User: A leucine flanked by lysines sits on a helix of SpoIIID, a sporulation transcriptional regulator from Clostridium. What does a 71-residue minibinder need to fit that site?

The target: MKSKLIEKNKRILKEAQFMVDGKHTLRTTARHFNVSKSAVHLDVTKDLKKLNYPLYLEVQKVIAFNKSQRAKRAGLGMKKRKENSNVEK

The starting binder: SEEAFVAIVDERGIAVGRLLDDDELVTVEVDASAVRPDAELTPRYDENRRVRLEFFRVGDNLYAIGVISPV

The two are predicted to dock like this:
Amino acid sequence: MKSKLIEKNKRILKEAQFMVDGKHTLRTTARHFNVSKSAVHLDVTKDLKKLNYPLYLEVQKVIAFNKSQRAKRAGLGMKKRKENSNVEK
Amino acid sequence: SEEAFVAIVDERGIAVGRLLDDDELVTVEVDASAVRPDAELTPRYDENRRVRLEFFRVGDNLYAIGVISPV
Repeated sequence: MKSKLIEKNKRILKEAQFMVDGKHTLRTTARHFNVSKSAVHLDVTKDLKKLNYPLYLEVQKVIAFNKSQRAKRAGLGMKKRKENSNVEK
Repeated sequence: SEEAFVAIVDERGIAVGRLLDDDELVTVEVDASAVRPDAELTPRYDENRRVRLEFFRVGDNLYAIGVISPV
């Protein structure tokens, strides 16, 4: 089943580039590529590292950035910032 | 016996690829002017193996992906 493995790895590279280019979330990326969010997460955390290590690092930064933005909107970041309450707008 | 192989092709047409199942590096020379959907190449300095590659561009990178197998 090497042809399926080859197509999967081509998709992983495209997913990663899409995420970096637009700072897209795992969910948005999964929708764009018509795969599950779990599959995208495994693709860019497990498999991408060997395919293109610099791109892997950039994707991890995008994931962290998007996670931070989600926490802010849900108020979780505000809990951590109560000790520095002067920073919140 | 076939192992998955991925490489990034540089401006000179040199691709240093990596086997997905281990950390072995394999170097192939690629004639970028003759890029094809399916190319069979001999790894640089390893005439006992063949790589069968597909080429595609994502962003600013040209990738080669496929399999490496014994001759």

Expert: Every structure and effect here is predicted, with no binding measurements involved. The binder lays its strands and loops across the target's Lys2 to Gln17 helix, which includes that leucine, Leu13, and against target Lys50, Leu51 and Asn52. Each design is compared with its parent, the best design so far.

User: Binder Glu11, in a loop, and Leu53, on strand 4, make no steady target contact. With E11S and L53F, would binding get stronger?

Expert: Yes, it is predicted to strengthen, and this becomes the parent. Neither new residue engages the target. Binder Phe56 gains contact with target Lys14, but the contacts don't show how either substitution helps.

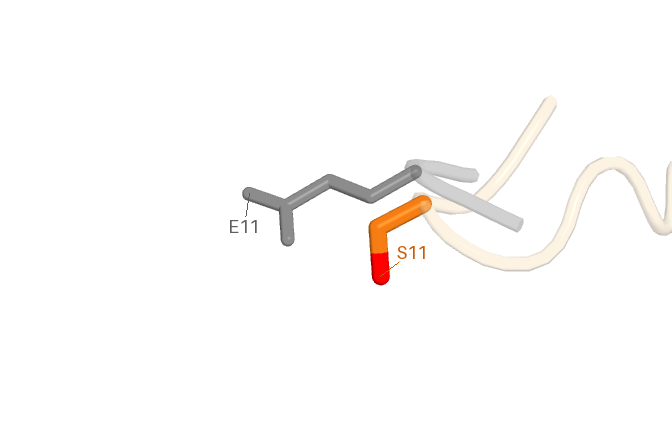
E11S, with the old side chain gray and the new one orange; target residues, blue in other close-ups, are too distant to appear. Here and below, any dashes link polar atoms that lie close in one sampled model; the discussion ignores those that don't recur across predictions.

User: Binder Leu20 rests on target Leu5 and Asn9 and has a backbone hydrogen bond to Lys50, while binder Arg52 and Val71 lack steady contacts. What's the verdict on L20I, R52E and V71Q?

Expert: Unfavorable: weaker predicted binding, so the parent stays. Ile20 only grazes target Asn9, and binder Asp21 loses its salt bridge to target Lys2. Isoleucine branches closer to the backbone, which may suit this loop less well, though its effect isn't isolated.

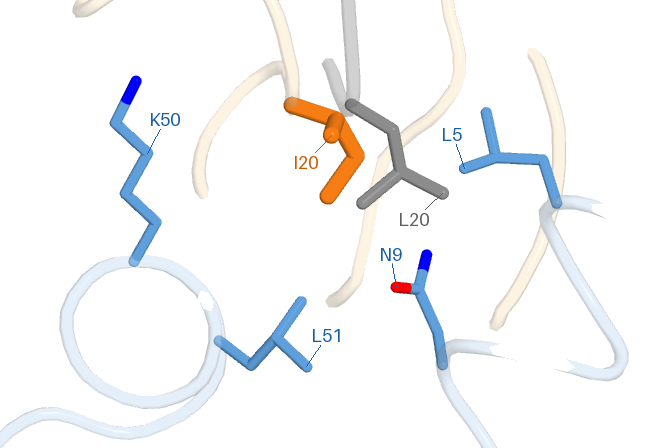
L20I beside target Leu5, Asn9, Lys50 and Leu51.

User: Do D22T, D60K and I65V make a better or worse binder? Ile65, on strand 5, lies against target Ile6 and Lys10. In the binder's loops, Asp22 brushes target Lys50 and Asp60 has no steady partner.

Expert: A better one, as modelled, and all three carry forward. Val65 keeps only Ile6, and Thr22 and Lys60 make no lasting contact. Binder Val67 eases off target Lys2, while binder Ala4 and Asp23 settle against target Ile6 and Lys50, respectively. The smaller valine may let the sheet sit closer.

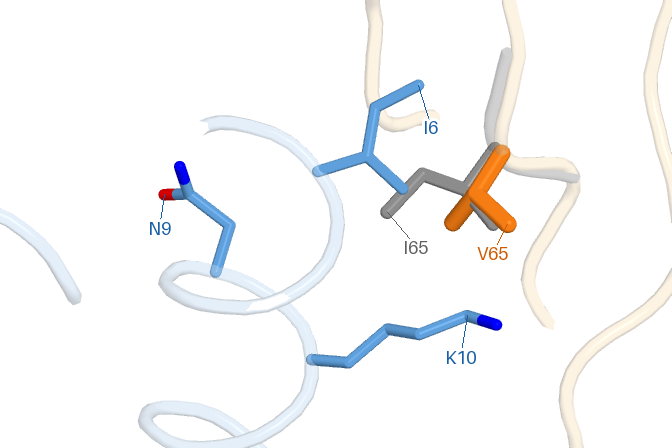
I65V beside target Ile6, Asn9 and Lys10.

User: Binder Glu3 skims target Lys2, Gly59 skims Gln17, and Val67 skims Lys2 and Ile6. Would E3L, G59L and V67E strengthen binding?

Expert: No, it is predicted to weaken greatly. No reliable pose emerges, so contacts can't explain it. Losing a flexible loop glycine or putting charge near target Ile6 could contribute.

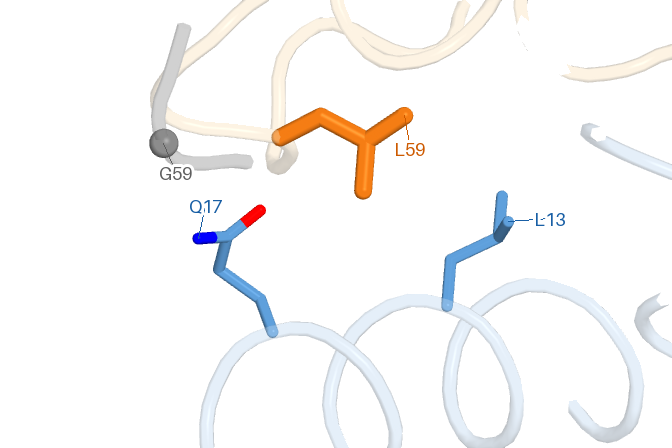
G59L overlaid on the parent's pose, near target Leu13 and Gln17.

User: What's the verdict on E40A and F56V? Binder Glu40 is off the interface, and Phe56, on strand 4, covers target Lys10, Leu13 and Lys14.

Expert: Unfavorable: much weaker predicted binding. Ala40 stays uninvolved and Val56 reaches only Lys10. The binder shifts, giving up contacts with target Lys2 and Asn52. Valine probably cannot span the leucine and the lysines' hydrocarbon stems as the ring does.

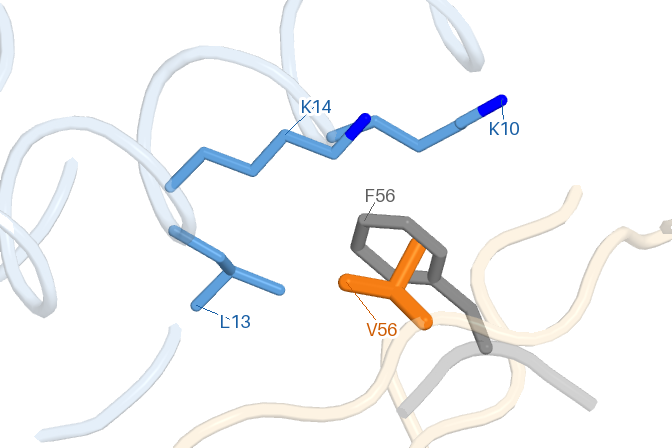
F56V beside target Lys10, Leu13 and Lys14.

User: Binder Arg18 leans on target Lys50, and binder Tyr63 touches Leu13 and hydrogen-bonds to Asn52. Is the binder better or worse with R18I and Y63F?

Expert: Neither; it is predicted to stay comparable, and the parent stands. Ile18 meets target Lys50 and Leu51, and Phe63 meets Leu13 and Asn52. Either the lost hydrogen bond matters little or the new packing offsets it.

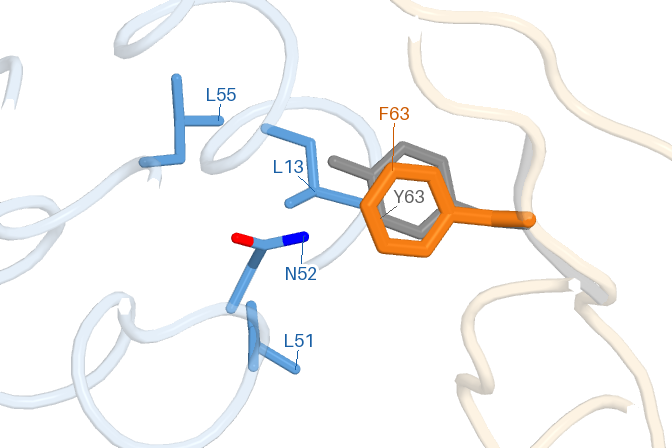
Y63F among target Leu13, Leu51, Asn52 and Leu55.

User: Would E2N, E3D and R18E tighten binding? Binder Glu2 has a backbone hydrogen bond to target Lys2, which Glu3 grazes, and Arg18 lies on target Lys50.

Expert: No, modelled binding is far weaker. Asn2 merely brushes target Leu5, Asp3 has no steady partner, and Glu18 hardly reaches Lys50 despite its opposite charge. Loosening both edges of the interface may be the cost.

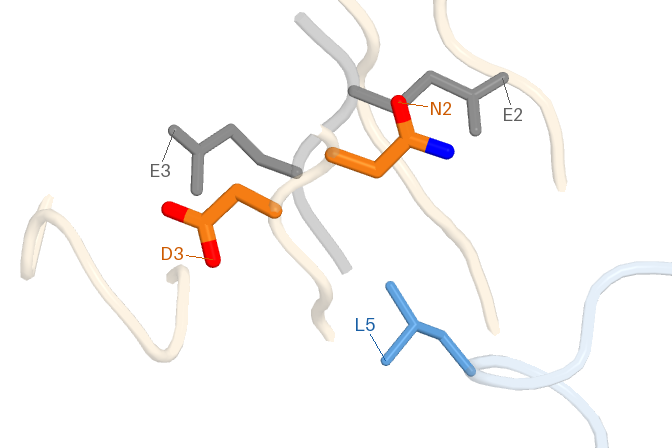
E2N and E3D near target Leu5, with the parent overlaid on the new pose.

User: On strand 3, binder Asp23 packs and forms a salt bridge with target Lys50, while Val28 makes no steady contact. What's the verdict on D23E and V28L?

Expert: Favorable: stronger predicted binding, making this the parent. Glu23 keeps both interactions, Leu28 stays off the target, and binder Arg18 stops packing against Lys50. Glutamate's reach may ease the salt bridge, or leucine may support the fold; the contacts don't decide.

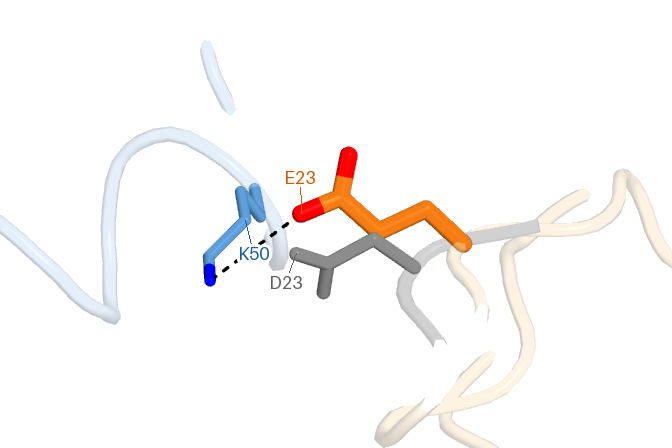
D23E beside target Lys50.

User: Binder Ile8 touches target Asn52, and Phe56 spans target Lys10, Leu13 and Lys14. Better or worse with I8V and F56L?

Expert: Worse, by prediction. Leu56 keeps those partners, but Val8 loses Asn52 and the pose moves. Shorter reach on strand 1 or loss of the flat ring could be responsible.

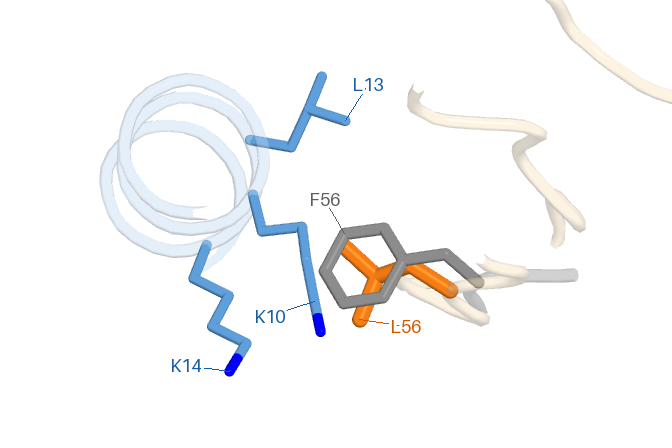
F56L against target Lys10, Leu13 and Lys14.

User: Would F56M and Y63F strengthen binding? Both binder rings touch target Leu13, with Phe56 also on the flanking lysines and Tyr63 bonded to Asn52.

Expert: No, it is expected to weaken sharply. Met56 keeps the lysines but loses Leu13, while Phe63 touches Leu13 and Asn52. Since Y63F is tolerated alongside R18I, methionine is the likelier cause, though untested alone.

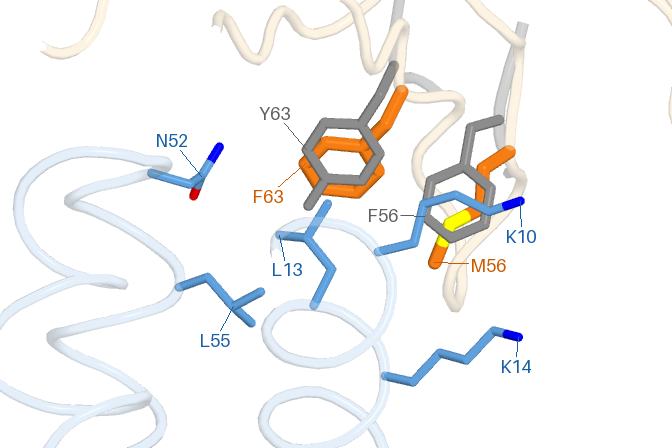
F56M and Y63F with target Lys10, Leu13, Lys14 and Asn52.

User: Binder Ala4 sits on target Ile6, and binder Val58 on Lys14 and Gln17. What's the verdict on A4V and V58F?

Expert: Unfavorable: far weaker predicted binding, with no dependable pose to inspect. Both add bulk where the surfaces already meet, so crowding is plausible.

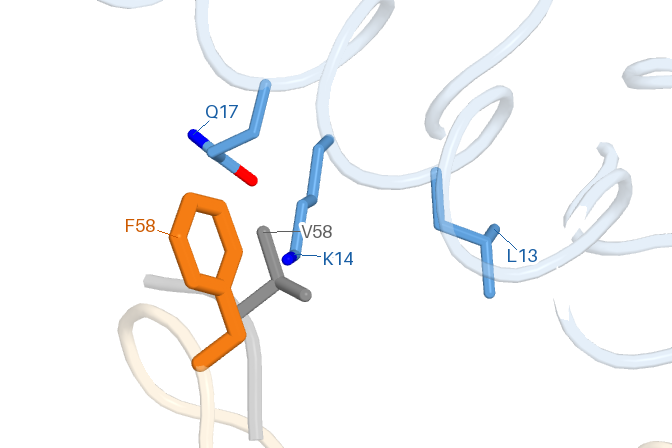
V58F overlaid on the parent's pose, near target Leu13, Lys14 and Gln17.

User: Do F56P, N61D and V65A help or hurt? Binder Phe56 covers the target's Leu13 patch, Asn61 grazes target Gln17 and Asn52, and Val65 touches target Ile6.

Expert: They hurt predicted binding badly, and the binder's placement becomes uncertain. Proline lacks the backbone NH used in strand pairing and may distort the sheet, while alanine offers less packing surface.

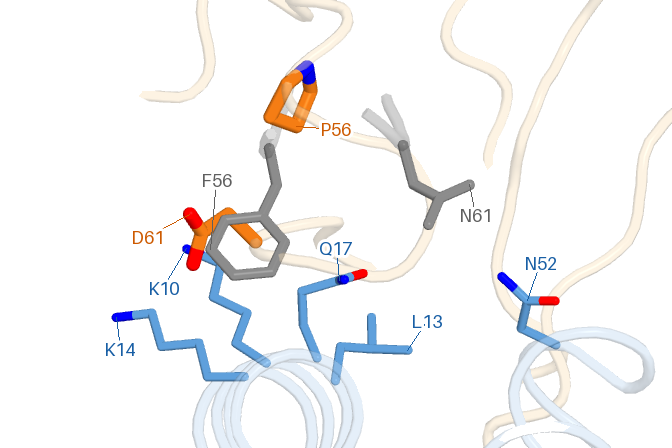
F56P and N61D overlaid on the parent's pose, near target Leu13, Gln17 and Asn52.

User: Binder Leu20 rests on target Leu5 and Asn9, and Phe56 on the Leu13 patch. Would L20V with F56V bind more strongly?

Expert: No, predicted binding stays about the same, and the parent is kept. Val56 again reaches only target Lys10, but the binder shifts: Val20 finds target Lys50 and Leu51, and binder Asp38 forms a salt bridge with Lys10. This arrangement may compensate for the missing ring.

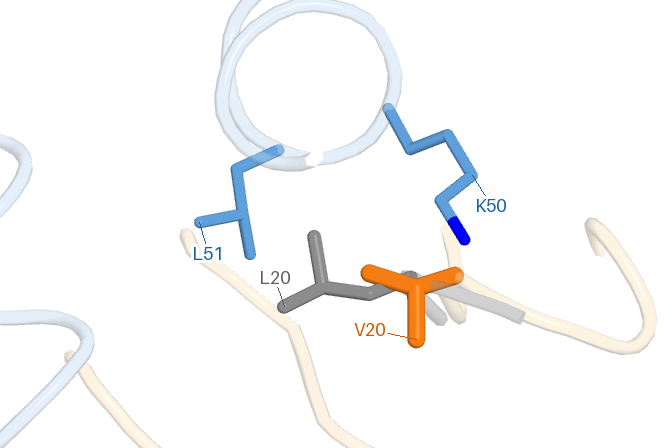
L20V near target Lys50 and Leu51, with the parent overlaid on the new pose.

User: What's the verdict on I8M, L20N and E54Q? Binder Ile8 touches target Asn52, Leu20 touches Leu5 and Asn9, and Glu54 pairs with target Lys10 near the like-charged Glu7.

Expert: Unfavorable: much weaker computed binding. In a shifted pose, Met8 loses contact, Asn20 just brushes target Lys50, and Gln54 hydrogen-bonds to target Lys10 and the Met1 backbone. Salt bridges to target Lys2, Lys10 and Lys50 disappear, probably outweighing those gains.

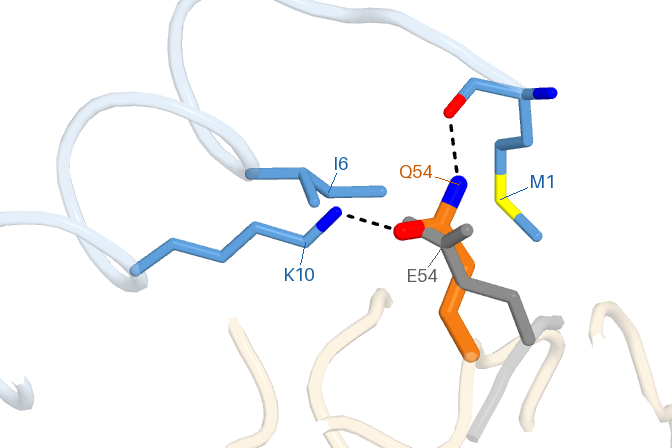
E54Q with target Met1, Ile6 and Lys10.

User: Binder Ile8, Glu54 and Phe56 meet target Asn52, Lys10 and the Leu13 patch, respectively. Better or worse with I8H, E54I and F56Y?

Expert: Far worse, as predicted, with no trustworthy pose. Isoleucine cannot form the salt bridge, and the other two add polar groups at packing positions; any could contribute.

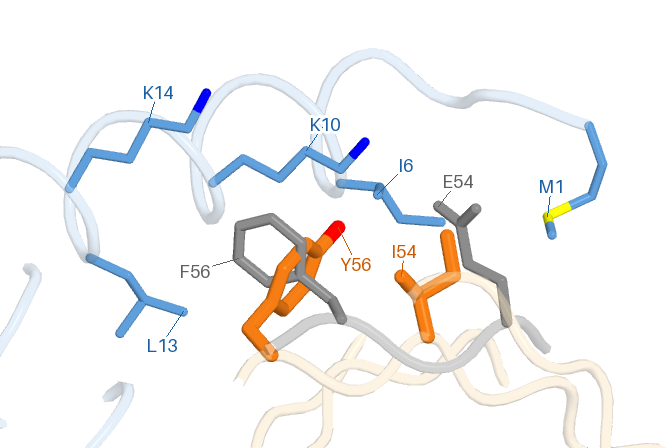
F56Y and E54I near target Ile6, Lys10, Leu13 and Lys14.

User: Would L20P, L25R and F56V strengthen binding? Binder Leu25 has no steady contact, Leu20 lies on target Leu5 and Asn9, and Phe56 covers the Leu13 patch.

Expert: No, predicted binding falls steeply. The pose shifts, with Pro20 on target Lys50, Val56 on Lys10 alone and Arg25 uninvolved. The Asp38 salt bridge seen with L20V isn't among the gains, so the ring's loss may go uncompensated.

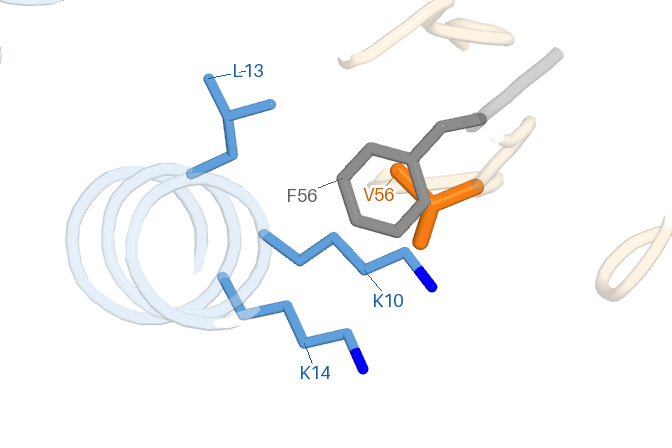
F56V facing target Lys10, Leu13 and Lys14.

User: What about L20R and E54K, replacing the binder's leucine on target Leu5 and Asn9 and its glutamate paired with Lys10?

Expert: Unfavorable: far weaker predicted binding, without a settled pose. Added positive charge is probably repelled by this lysine-rich surface.

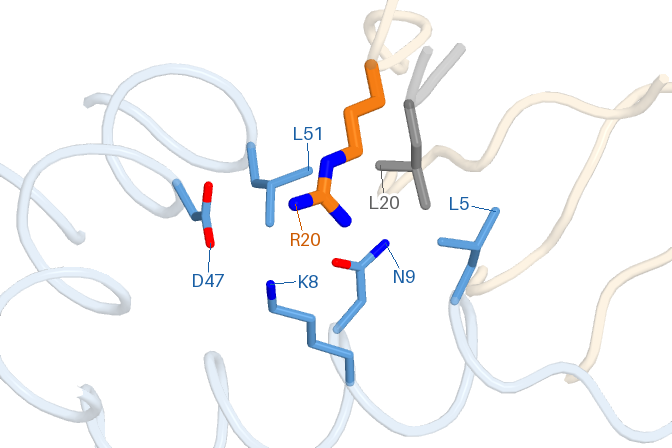
L20R near target Leu5, Lys8, Asn9, Asp47 and Leu51.

User: Binder Ala4 contacts target Ile6, which Gly66 and Val67 graze; Val67 also skims target Lys2. Better or worse with A4V, G66S and V67L?

Expert: Much worse in the predictions, with no reliable contacts to read. All three enlarge residues near Ile6, which may hold the sheet away from the helix.

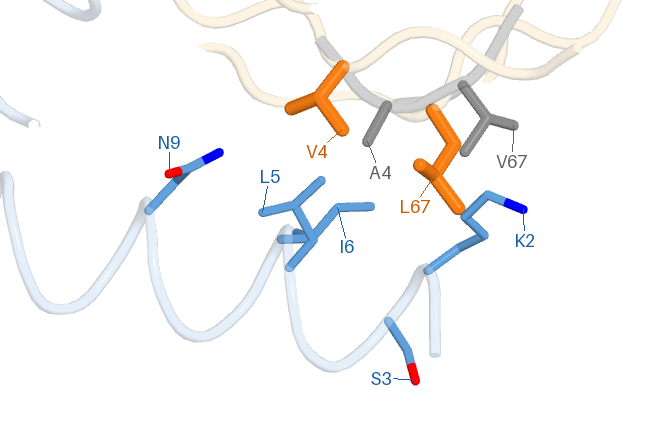
A4V and V67L near target Lys2, Leu5, Ile6 and Asn9.

User: Binder Val6 lies against target Leu51, and Glu54 bridges to target Lys10. Would V6N and E54D strengthen binding?

Expert: No, it is predicted to weaken greatly, and the pose is unresolved. Polar asparagine may suit Leu51 poorly, and the shorter aspartate may struggle to reach Lys10.

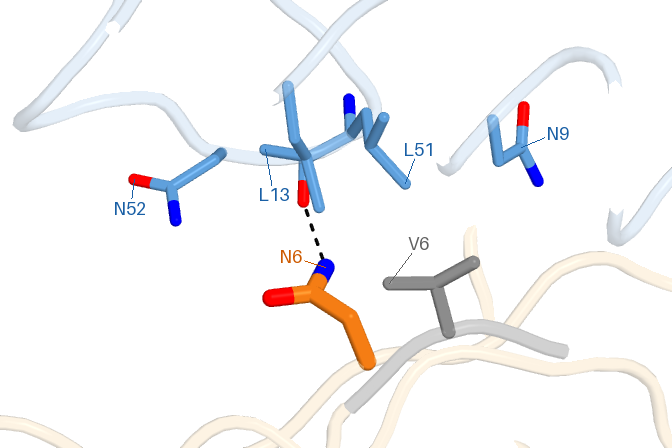
V6N near target Asn9, Leu13, Leu51 and Asn52.

User: Which design is best overall?

Expert: The one carrying E11S, L53F, D22T, D60K, I65V, D23E and V28L. It is predicted to bind far better than the start, with a confidently modelled interface.

Its sequence: SEEAFVAIVDSRGIAVGRLLDTEELVTLEVDASAVRPDAELTPRYDENRRVRFEFFRVGKNLYAVGVISPV

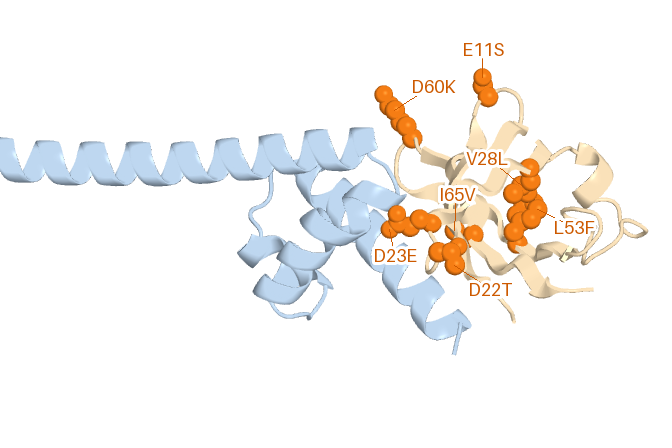
The final complex, with the target pale blue, the binder pale orange and side chains that differ from the start as orange spheres.

User: What does this target want from a binder?

Expert: The predictions favor a hydrophobic center edged with acidic residues, though grouped substitutions leave individual roles inferred. Binder Phe56 covers target Leu13 and its flanking lysines, beside an aromatic residue at binder position 63. Replacing Phe56 accompanies weaker predicted binding except when F56V comes with L20V.

Compact side chains are favored along the helix: binder Ala4 and Val65 at target Ile6, and binder Val58 at Lys14 and Gln17. Binder Val6, Ile8 and Leu20 add aliphatic packing, while binder Asp21, Glu23 and Glu54 pair with target Lys2, Lys50 and Lys10, respectively. The predictions disfavor extra bulk near target Ile6, proline within a strand, polar replacements at packing positions, and positive charge facing the lysines.